# Nanobody against a bacterial acyltransferase: what each mutation did at the interface

Target, a bacterial acyltransferase (possibly one domain of it): THGIYYQANGRLSIGKGTYIAPNVGLITENHDVSEPNKRAGAKDVIIGEKCWIGMNSVILPGVTLGDHTVVGAGAIVTKSFLEGYCVIAGNPAKKIKEIEK

Starting binder, a nanobody (VHH): QVQLVESGGGLVQPGGSLRLSCAASGIFFFLYDKGWYRQAPGKQRELVARSTDSGTTTYADSVKGRFTISRDNDKSTVYLQMNSLKPEDTAVYYCNINLDDPYIGMREESWGQGTQVTVSS

A model of the two together, with the target as the first chain:
């Protein structure tokens, strides 16, 4: 209930049972910053079911996280982790361990 | 706050089998290390079996080859299959879950109330 939620022009989808900790940035984008006069397509953020999105983390446009993904506190997630069942952490976030299904 | 409910204990003859179950409340069961401990009268509680969130298992020497820890993350349940039971296995068996993950920033441990296993002819 205390998370910071930021959404631009893309779609945000959060699966059932996912926890979003406070101060999380969920950023969608439809703007090509390299060509400011040309509109890029929207970049969605898709978070699967039963994920844990840690405090102070940021999920960047175009990222898809599979079910049961744990995003460590303070992580900056710049790419997708489609299979889920893992812990990702750091800036940029990398898989640090697997969770057994 | 996670609550644990054990079941499956009882009286069994030597050589018999029992399966203990421990159902946890909560949607993030998959994050916890799970374990079974036991305590016989007048003895200290001892580890029987433990399984990490990544699936690595550890067993007490006295139960290796006879006991198997397993889990069902969808049902938030951890199991202990106990085969070839001996009188020495008689104890109260406790379920334990433990989360100590620096990436989540939480420490939490919880114990069940225990279930009696008695192995007697």
């Amino acid at each position: 209930t205390h998370g910071i939620y930021y959404q631009a022009n893309g779609r945000l989808s959060i699966g059932k049972g996912t926890y979003i900790a406070p101060n999380v940035g969920l950023i969608t984008e439809n703007h090509d910053v390299s060509e400011p006069n040309k509109r890029a397509g929207a970049k969605d953020v898709i978070i699967g079911e039963k994920c844990w999105i840690g405090m102070n983390s940021v999920i960047l446009p175009g990222v898809t996280l599979g079910d049961h993904t744990v995003v460590g506190a303070g992580a900056i997630v710049t790419k997708s982790f489609l299979e889920g069942y893992c812990v990702i952490a750091g800036n940029p976030a990398k898989k640090i361990k697997e969770i057994e299904k | 706050q996670v609550q644990l409910v054990e079941s499956g204990g009882g009286l069994v003859q030597p050589g018999g089998s029992l399966r203990l179950s421990c159902a946890a409340s909560g949607i993030f069961f998959f994050l916890y290390d799970k374990g079974w401990y036991r305590q016989a009268p007048g003895k200290q509680r001892e580890l029987v079996a433990r399984s990490t969130d990544s699936g690595t298992t550890t067993y007490a020497d006295s139960v290796k080859g006879r006991f198997t820890i397993s889990r069902d993350n969808d049902k938030s349940t951890v199991y202990l299959q106990m085969n070839s039971l001996k009188p020495e296995d008689t104890a109260v068996y406790y379920c334990n879950i433990n989360l100590d993950d620096p990436y989540i920033g939480m420490r939490e441990e919880s114990w069940g109330q225990g279930t009696q296993v008695t192995v007697s002819s």

Residue numbers simply count along each chain as shown, so they won't match the usual antibody schemes. Acyltransferases are enzymes that move an acyl group from one molecule to another.

Every structure and every outcome below was computed; nothing here was measured in a lab.

## The site and the starting interface

The target's site combined strand residues (Thr69 to Val71, Val87, Ala89, Ile96 to Glu98) with loop residues (including Trp52, His68, Ala73, Tyr85 and Ile99 to Lys101). It offered a greasy, partly aromatic surface, with charges at Lys97, Glu98, Glu100 and Lys101.

In the starting model, the binder's CDR1 covered much of that surface. Phe28 lay against Tyr19, Lys50, Cys51 and Trp52, Phe30 against His68 and Ile99, and Leu31 against Val70. In CDR2, Asp53 formed a salt bridge with Lys97 and a backbone-to-backbone hydrogen bond with Glu100. Framework Arg71 formed a salt bridge with Glu100, and the side chain of Asn73 hydrogen-bonded to that residue's backbone.

CDR3 supplied the rest. Asp101 paired with Lys97, Tyr103 nestled against Ala89 and Ile96 while its backbone bonded to that of Ala73, Ile104 touched Trp52 and Val70, and Met106 touched Trp52. This was the first template.

## F30P + G55D + Y103F

This variant changed three binder positions. Phe30 had rested on the target's His68 and Ile99, Gly55 had only grazed Glu100, and Tyr103 had contacted Ala89 and Ile96 as well as bonding to Ala73 through its backbone.

Carrying F30P + G55D + Y103F, the binder was predicted to bind worse than the template, which stayed in place. The model gave no reliable placement for the new residues. Asp55 would have put a negative charge near the target's Glu100, a possible contributor, but the three mutations can't be separated.

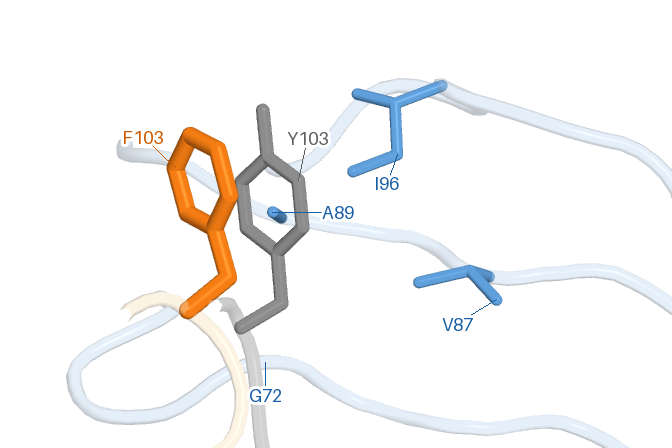
Close-up of Y103F, with the old side chain in gray, the new one in orange and the target's Gly72, Val87, Ala89 and Ile96 in blue. The close-ups each come from a single predicted structure, whose polar contacts are dashed; the text follows the consensus of the predictions, so the two can differ.

## I27Q + F30N

Still on the starting template, this variant changed two CDR1 neighbors. Ile27 had no lasting contact with the target, while Phe30 covered His68 and Ile99.

The I27Q + F30N variant showed roughly unchanged predicted binding, and the template was kept. Gln27 brushed Gly17, the Asn30 side chain hydrogen-bonded to the backbone of Glu100, and the binder's Leu31 picked up Trp52. The new polar contact may have offset the lost aromatic one, though the pair was only tested together.

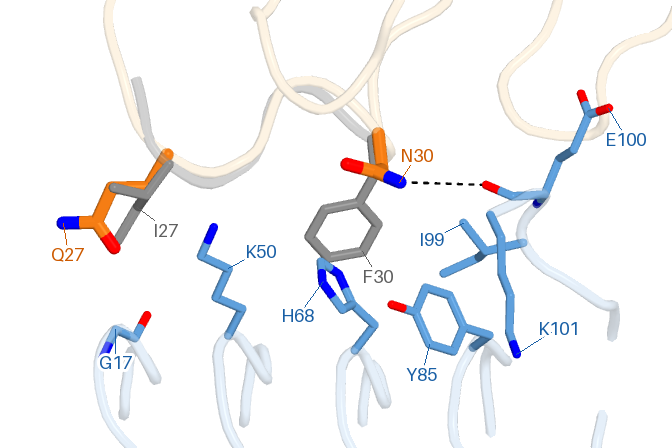
Close-up of F30N and I27Q, with target residues including Gly17, His68, Ile99 and Glu100.

## I27V + F30M + Y103R

The same two CDR1 positions changed again, now with Tyr103 in CDR3. The template's Phe30 and Tyr103 made the contacts already described, and Ile27 made none that lasted.

Predicted affinity for the target after I27V + F30M + Y103R: reduced. The template was unchanged. No trustworthy arrangement of the new side chains emerged. Arg103 would have brought a positive charge to a spot where tyrosine had met nonpolar Ala89 and Ile96, which may have hurt, but the blame can't be assigned to one mutation.

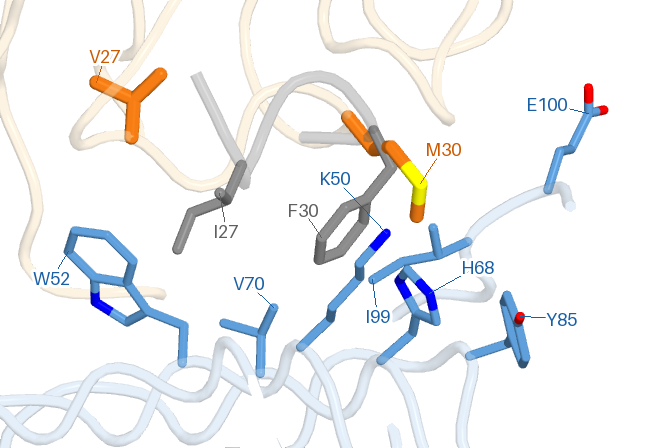
Close-up of F30M and I27V, with target residues including Trp52, His68, Val70 and Ile99.

## S54I

This was a single mutation in CDR2. Ser54 had made only light contact with the target's Glu98 and Glu100.

Relative to the template, S54I was predicted to strengthen the association with the target, so it was carried forward. Ile54 still touched the surface lightly, now reaching Lys97 as well as the two glutamates. The larger nonpolar side chain probably covered a little more of the target than serine could.

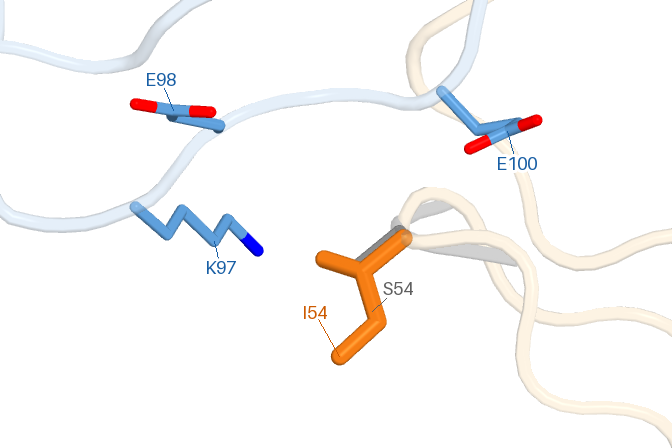
Close-up of S54I beside the target's Lys97, Glu98 and Glu100.

## F30V + I54Y + M106K

The template now contained S54I. In it, Phe30 met His68, Val70 and Ile99, Ile54 skimmed Lys97, Glu98 and Glu100, and Met106 lay against Trp52.

Carrying F30V + I54Y + M106K, the binder was predicted to bind far worse than the template, which was retained. The positions of the new residues were too uncertain to read contacts from. Lys106 would have replaced a nonpolar partner of Trp52 with a charged one, a plausible cost, but any of the three could have contributed.

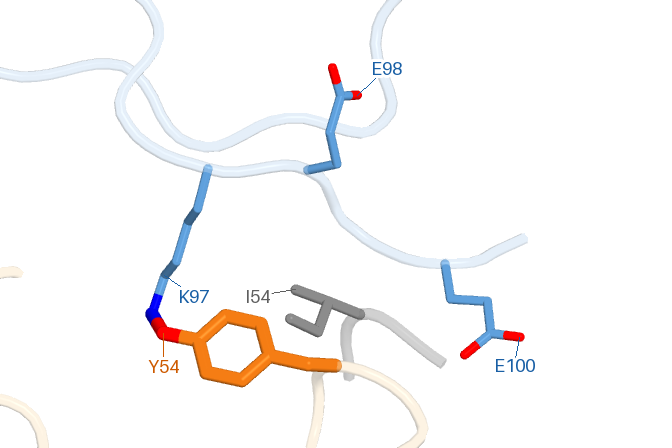
Close-up of I54Y beside the target's Lys97, Glu98 and Glu100.

## D101S + G105L

Two CDR3 positions changed on the S54I template. Asp101 had held a salt bridge with the target's Lys97, whereas Gly105 had no lasting contact.

The D101S + G105L variant showed better predicted binding and became the new template. Ser101 made no steady contact, so the salt bridge was gone. Leu105 settled against Ala73, Tyr103 added Val87, and Ile104 lost Val70. The added nonpolar contact may have outweighed the lost charge pair, but the data don't show what either mutation did alone.

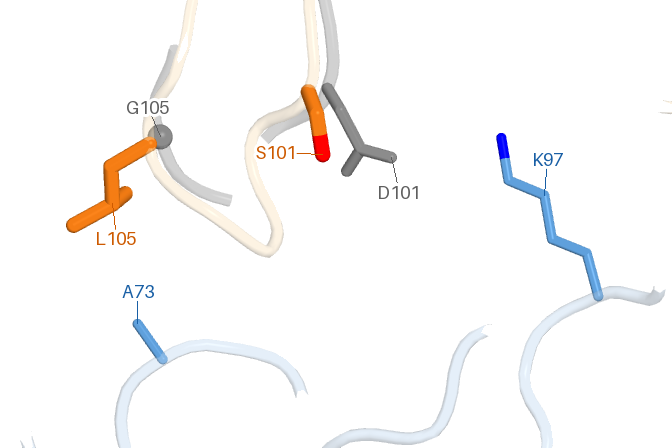
Close-up of D101S and G105L, with the target's Ala73 and Lys97.

## I104V

This single CDR3 mutation trimmed Ile104, whose remaining target contact was Trp52.

Predicted affinity for the target after I104V: reduced. The template, with S54I, D101S and G105L, stayed as it was. Val104 still lay against Trp52, so the listed contacts don't explain the drop.

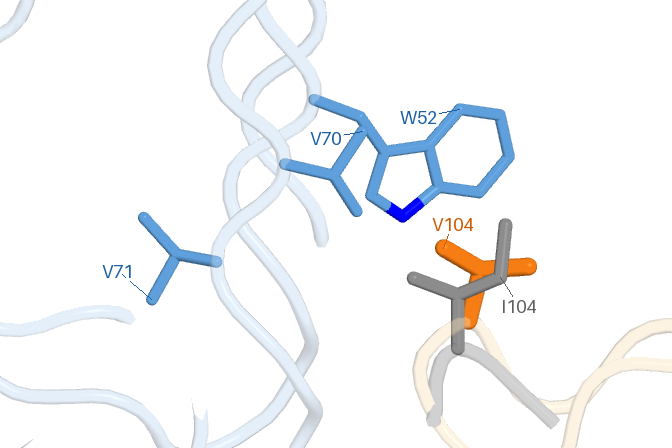
Close-up of I104V, with the target's Trp52, Val70 and Val71.

## F28V + S101D + I104V

I104V returned on the same template with two companions. Phe28 had covered Tyr19, Lys50, Cys51 and Trp52, Ser101 had no steady contact, and Ile104 touched Trp52.

Relative to the template, F28V + S101D + I104V was predicted to weaken the association with the target by a large margin, and it was not kept. The model didn't commit to a position for the changed residues. I104V alone had already been unfavorable here, so it may account for part of the loss; the rest can't be divided between F28V and S101D.

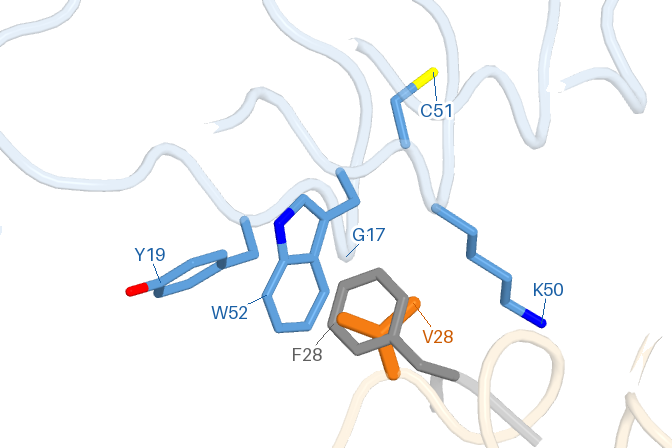
Close-up of F28V, with the target's Gly17, Tyr19, Lys50, Cys51 and Trp52.

## F28W + F30Y + Y103N

Three aromatic residues changed on the same template. Phe28 and Phe30 held their usual contacts, and Tyr103 touched Val87, Ala89 and Ile96 alongside its backbone bond to Ala73.

Carrying F28W + F30Y + Y103N, the binder was predicted to bind far worse than the template, which remained. The modelled interface was too unsure to show what replaced those contacts. Asn103, small and polar, looks like a poor substitute for tyrosine among nonpolar residues, though the other two mutations may also have mattered.

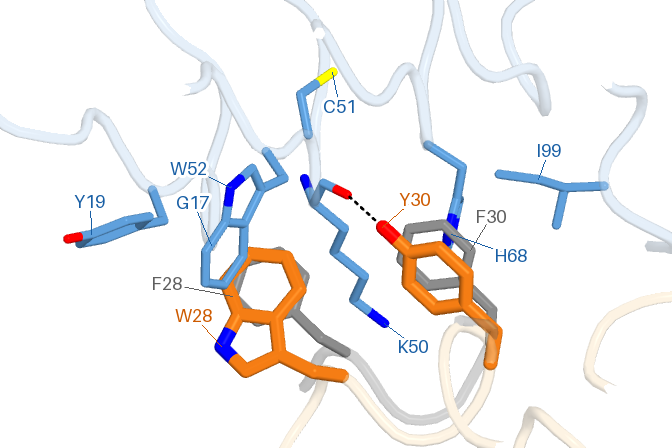
Close-up of F28W and F30Y, with target residues including Tyr19, Trp52, His68 and Ile99.

## F28V + L31Y + D53N

The template was still S54I + D101S + G105L. Phe28 covered Tyr19, Lys50, Cys51 and Trp52, Leu31 touched Val70, and Asp53 combined a salt bridge to Lys97 with a backbone bond to Glu100.

The F28V + L31Y + D53N variant showed far better predicted binding and became the new template. Val28 kept only Trp52, but Tyr31 spanned Trp52, Val70, Val87 and Ile99. Asn53 gave up the salt bridge, kept the backbone bond and met Ile99.

Nearby, Phe30 gained Tyr85, Tyr32 gained Trp52, and the backbone of Asp74 bonded to Lys50. Ile54's firmer contact with Lys97, Asn73's bond to Glu100 and Tyr103's contact with Ala89 were lost. The broad aromatic contact of Tyr31 is a likely contributor, but the three mutations were never separated.

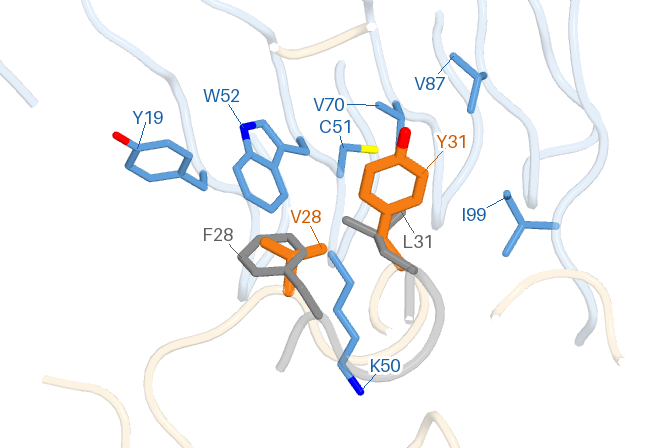
Close-up of F28V and L31Y, with target residues including Trp52, Val70, Val87 and Ile99.

## I104V on the new template

The same trim was repeated now that CDR1 and Asn53 had changed. Ile104 again touched Trp52.

Predicted affinity for the target after I104V: about unchanged. The template kept its isoleucine. Val104 held the same Trp52 contact, which suggests the smaller side chain was sufficient in this setting. Why the earlier template had been less tolerant isn't visible in the contacts.

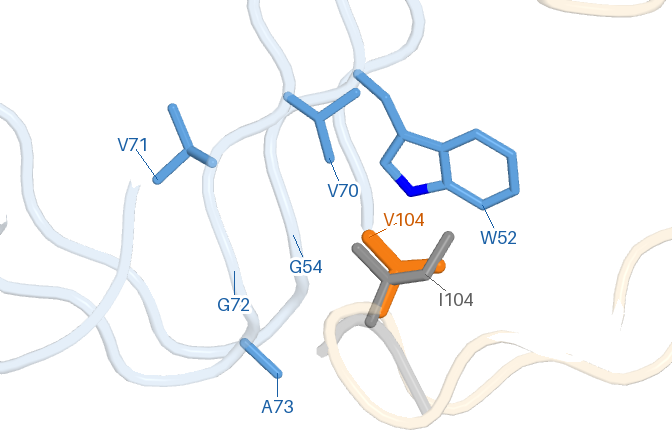
Close-up of I104V on the later template, with target residues including Trp52, Val70, Val71 and Ala73.

## P102E + I104V

This variant added a mutation at Pro102, which had no steady target contact, to the same change at Ile104.

Relative to the template, P102E + I104V was predicted to leave the association with the target about the same, and the template stood. Glu102 found no steady partner and Val104 stayed on Trp52. With so little altered at the interface, a neutral result is unsurprising.

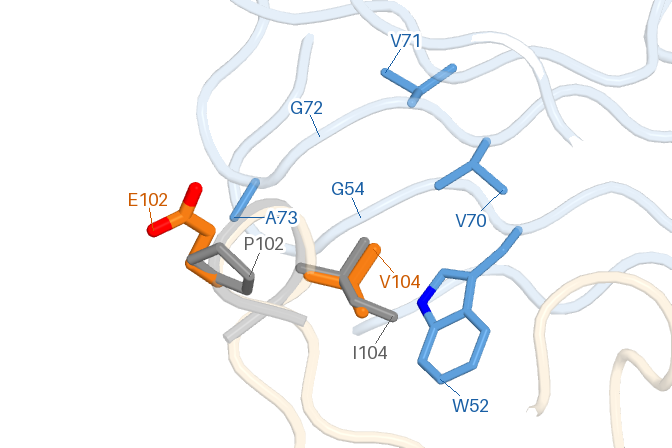
Close-up of I104V and P102E, with target residues including Trp52, Val70, Val71 and Ala73.

## Y103D

This was a single mutation on the same template. Tyr103 contacted Val87 and Ile96, with its backbone bonded to that of Ala73.

Carrying Y103D, the binder was predicted to bind far worse than the template, which was kept. No dependable position was found for Asp103. Because nothing else changed, the loss belongs to this mutation. A small, charged side chain probably suits that nonpolar spot badly.

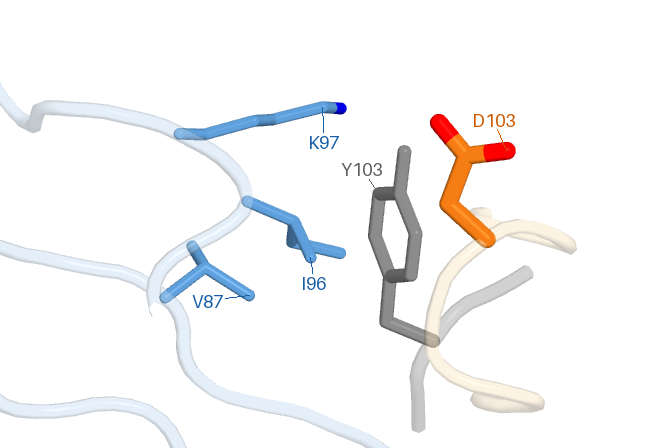
Close-up of Y103D, with the target's Val87, Ile96 and Lys97.

## G55P

Another single mutation, this time in CDR2, where Gly55 lightly touched Glu100.

The G55P variant showed far poorer predicted binding, and the template was retained. Yet Pro55 made fuller contact with Glu100, and Ile54 pressed more firmly on Lys97. The contacts therefore don't explain the loss. Proline is much more rigid than glycine, so a constrained loop is one possibility.

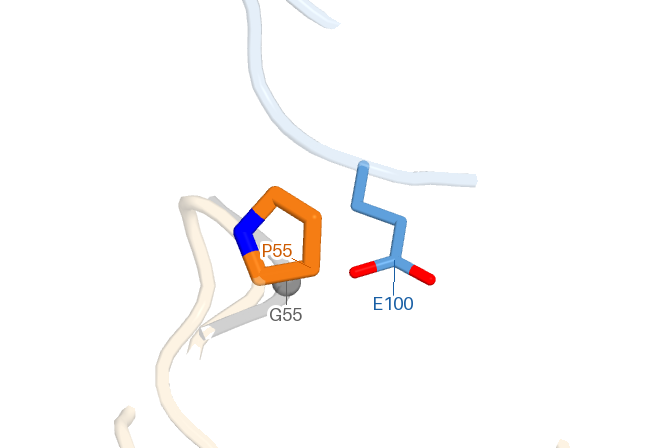
Close-up of G55P beside the target's Glu100.

## D100N + P102E + I104V

This variant put D100N on top of the pair tested earlier on this template. Neither Asp100 nor Pro102 had a steady target contact, and Ile104 touched Trp52.

Predicted affinity for the target after D100N + P102E + I104V: greatly reduced. The template was unchanged. Since P102E + I104V had been neutral, the drop points to D100N, at least in that company. It removed a negative charge, but with no contact at Asp100 and no reliable pose for the variant, the cause stays open.

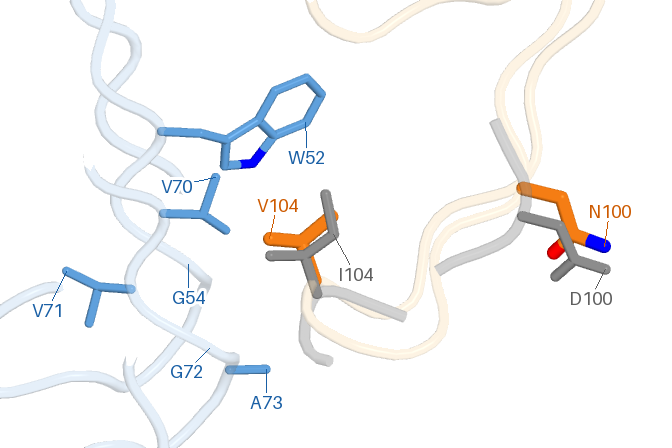
Close-up of I104V and D100N, with target residues including Trp52, Val70, Val71 and Ala73.

## F30M + G55N

On the same template, Phe30 now met His68, Val70, Tyr85 and Ile99, and Gly55 grazed Glu100.

Relative to the template, F30M + G55N was predicted to weaken the association with the target severely, and it was dropped. The new contacts couldn't be read with any assurance. Methionine lacks phenylalanine's aromatic ring, which may matter beside His68 and Tyr85, but G55N could equally be responsible.

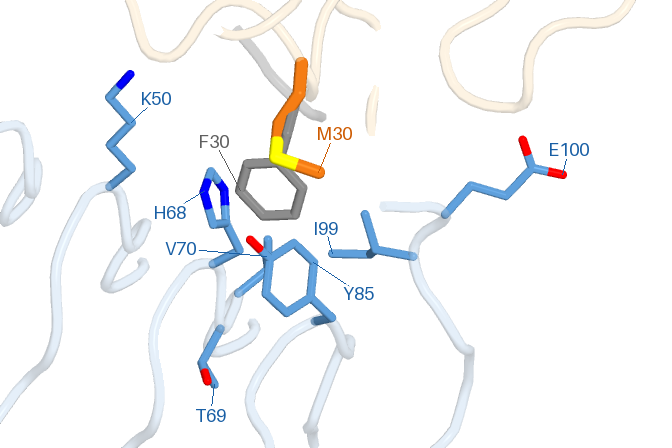
Close-up of F30M, with target residues including His68, Val70, Tyr85 and Ile99.

## S101D + P102E + I104V

The P102E + I104V pair appeared again, now with aspartate restored at position 101. Ser101 and Pro102 had no steady target contacts, and Ile104 touched Trp52.

Carrying S101D + P102E + I104V, the binder was predicted to bind better than the template, and all three mutations were carried forward. As the pair alone had been neutral, S101D seems to have made the difference in this context. Asp101 didn't regain a steady salt bridge, and Val104 simply kept Trp52, so the contacts don't explain the gain.

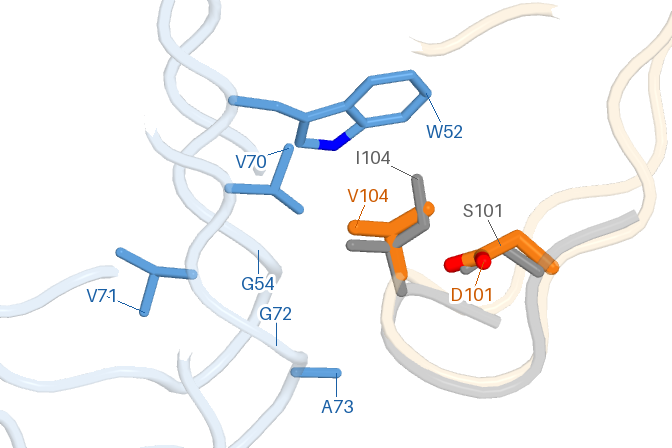
Close-up of I104V and S101D, with target residues including Trp52, Val70, Val71 and Ala73.

## F30Y + Y31E + N53L

On the updated template, Phe30 met His68, Val70, Tyr85 and Ile99. Tyr31 met Trp52, Val70, Val87 and Ile99, and Asn53 touched Ile99 while its backbone bonded to that of Glu100.

The F30Y + Y31E + N53L variant showed far poorer predicted binding, and the template stayed. Its own pose was too uncertain to interpret. Glu31 would have set a charge among mostly nonpolar neighbors, a likely penalty, though not one that can be isolated.

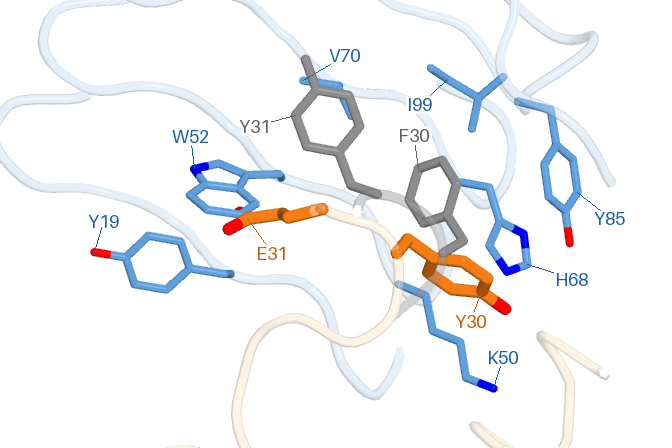
Close-up of F30Y and Y31E laid onto the earlier design's pose, with target residues including Trp52, His68, Val70 and Ile99.

## Y31I + N53S + I54S

The last variant changed Tyr31 and Asn53, whose contacts were as just described, plus Ile54, which lightly touched Lys97, Glu98, Ile99 and Glu100.

Predicted affinity for the target after Y31I + N53S + I54S: greatly reduced. The template was not replaced. Again the model offered no firm view of the new contacts. Losing the tyrosine's aromatic ring and shrinking Ile54 may both have cost contact, but their shares are unknown.

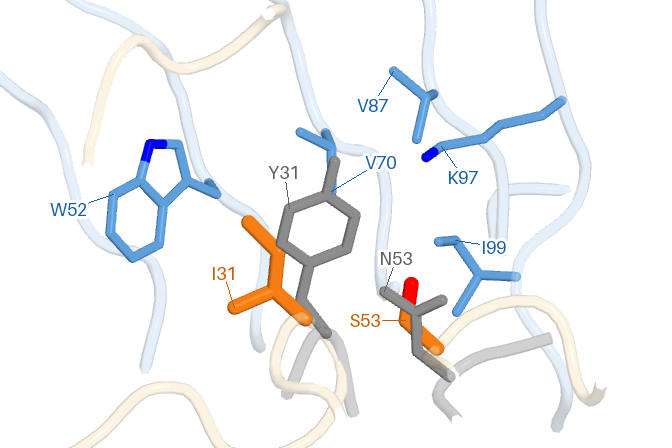
Close-up of Y31I and N53S, with target residues including Trp52, Val70, Val87 and Ile99.

## The final design

The best design overall was the template formed by S101D + P102E + I104V. Against the starting binder it carried F28V, L31Y, D53N, S54I, P102E, I104V and G105L, with Asp101 back to its original identity. It was predicted to bind far better than the start.

Final binder: QVQLVESGGGLVQPGGSLRLSCAASGIVFFYYDKGWYRQAPGKQRELVARSTNIGTTTYADSVKGRFTISRDNDKSTVYLQMNSLKPEDTAVYYCNINLDDEYVLMREESWGQGTQVTVSS

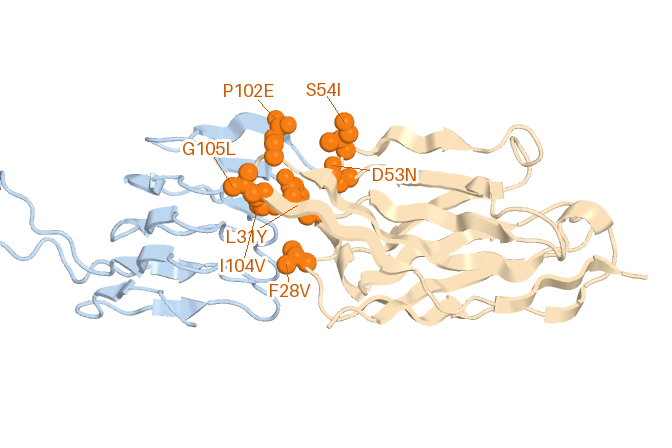
The whole final complex, with the target in pale blue, the binder in pale orange and the side chains that differ from the start as orange spheres.

## What this target wants from a binder

The predictions favor a broad aromatic and nonpolar surface from CDR1. Tyr31 reached Trp52, Val70, Val87 and Ile99, and Phe30 covered His68, Val70, Tyr85 and Ile99. Replacing Phe30 with proline, valine, methionine or tyrosine always accompanied a loss, but always alongside other mutations; asparagine was tolerated with I27Q on the first template. At position 28, valine sufficed beside Tyr31 and Asn53, although it also appeared in a failed combination.

In CDR2, a nonpolar residue at 54 is favored, since S54I helped by itself. Asn53 worked within a successful trio. Gly55 is best left alone: proline was very costly by itself, and aspartate and asparagine appeared only in weaker combinations.

In CDR3, Tyr103 looks essential to the modelled interface. Aspartate alone was severely damaging, and phenylalanine, arginine and asparagine all occurred in losing combinations. Leu105 and Met106 add nonpolar contact with Ala73 and Trp52, while valine at 104 is adequate in the later background. Asp100 appears worth keeping despite having no steady contact. Position 101 depends on context, as both serine and aspartate appeared in improved designs.

What to avoid, on these predictions, is placing charge where Tyr103 sits, stiffening the loop at Gly55, or judging a mutation by contact alone. G55P gained contact and was still predicted to bind far worse.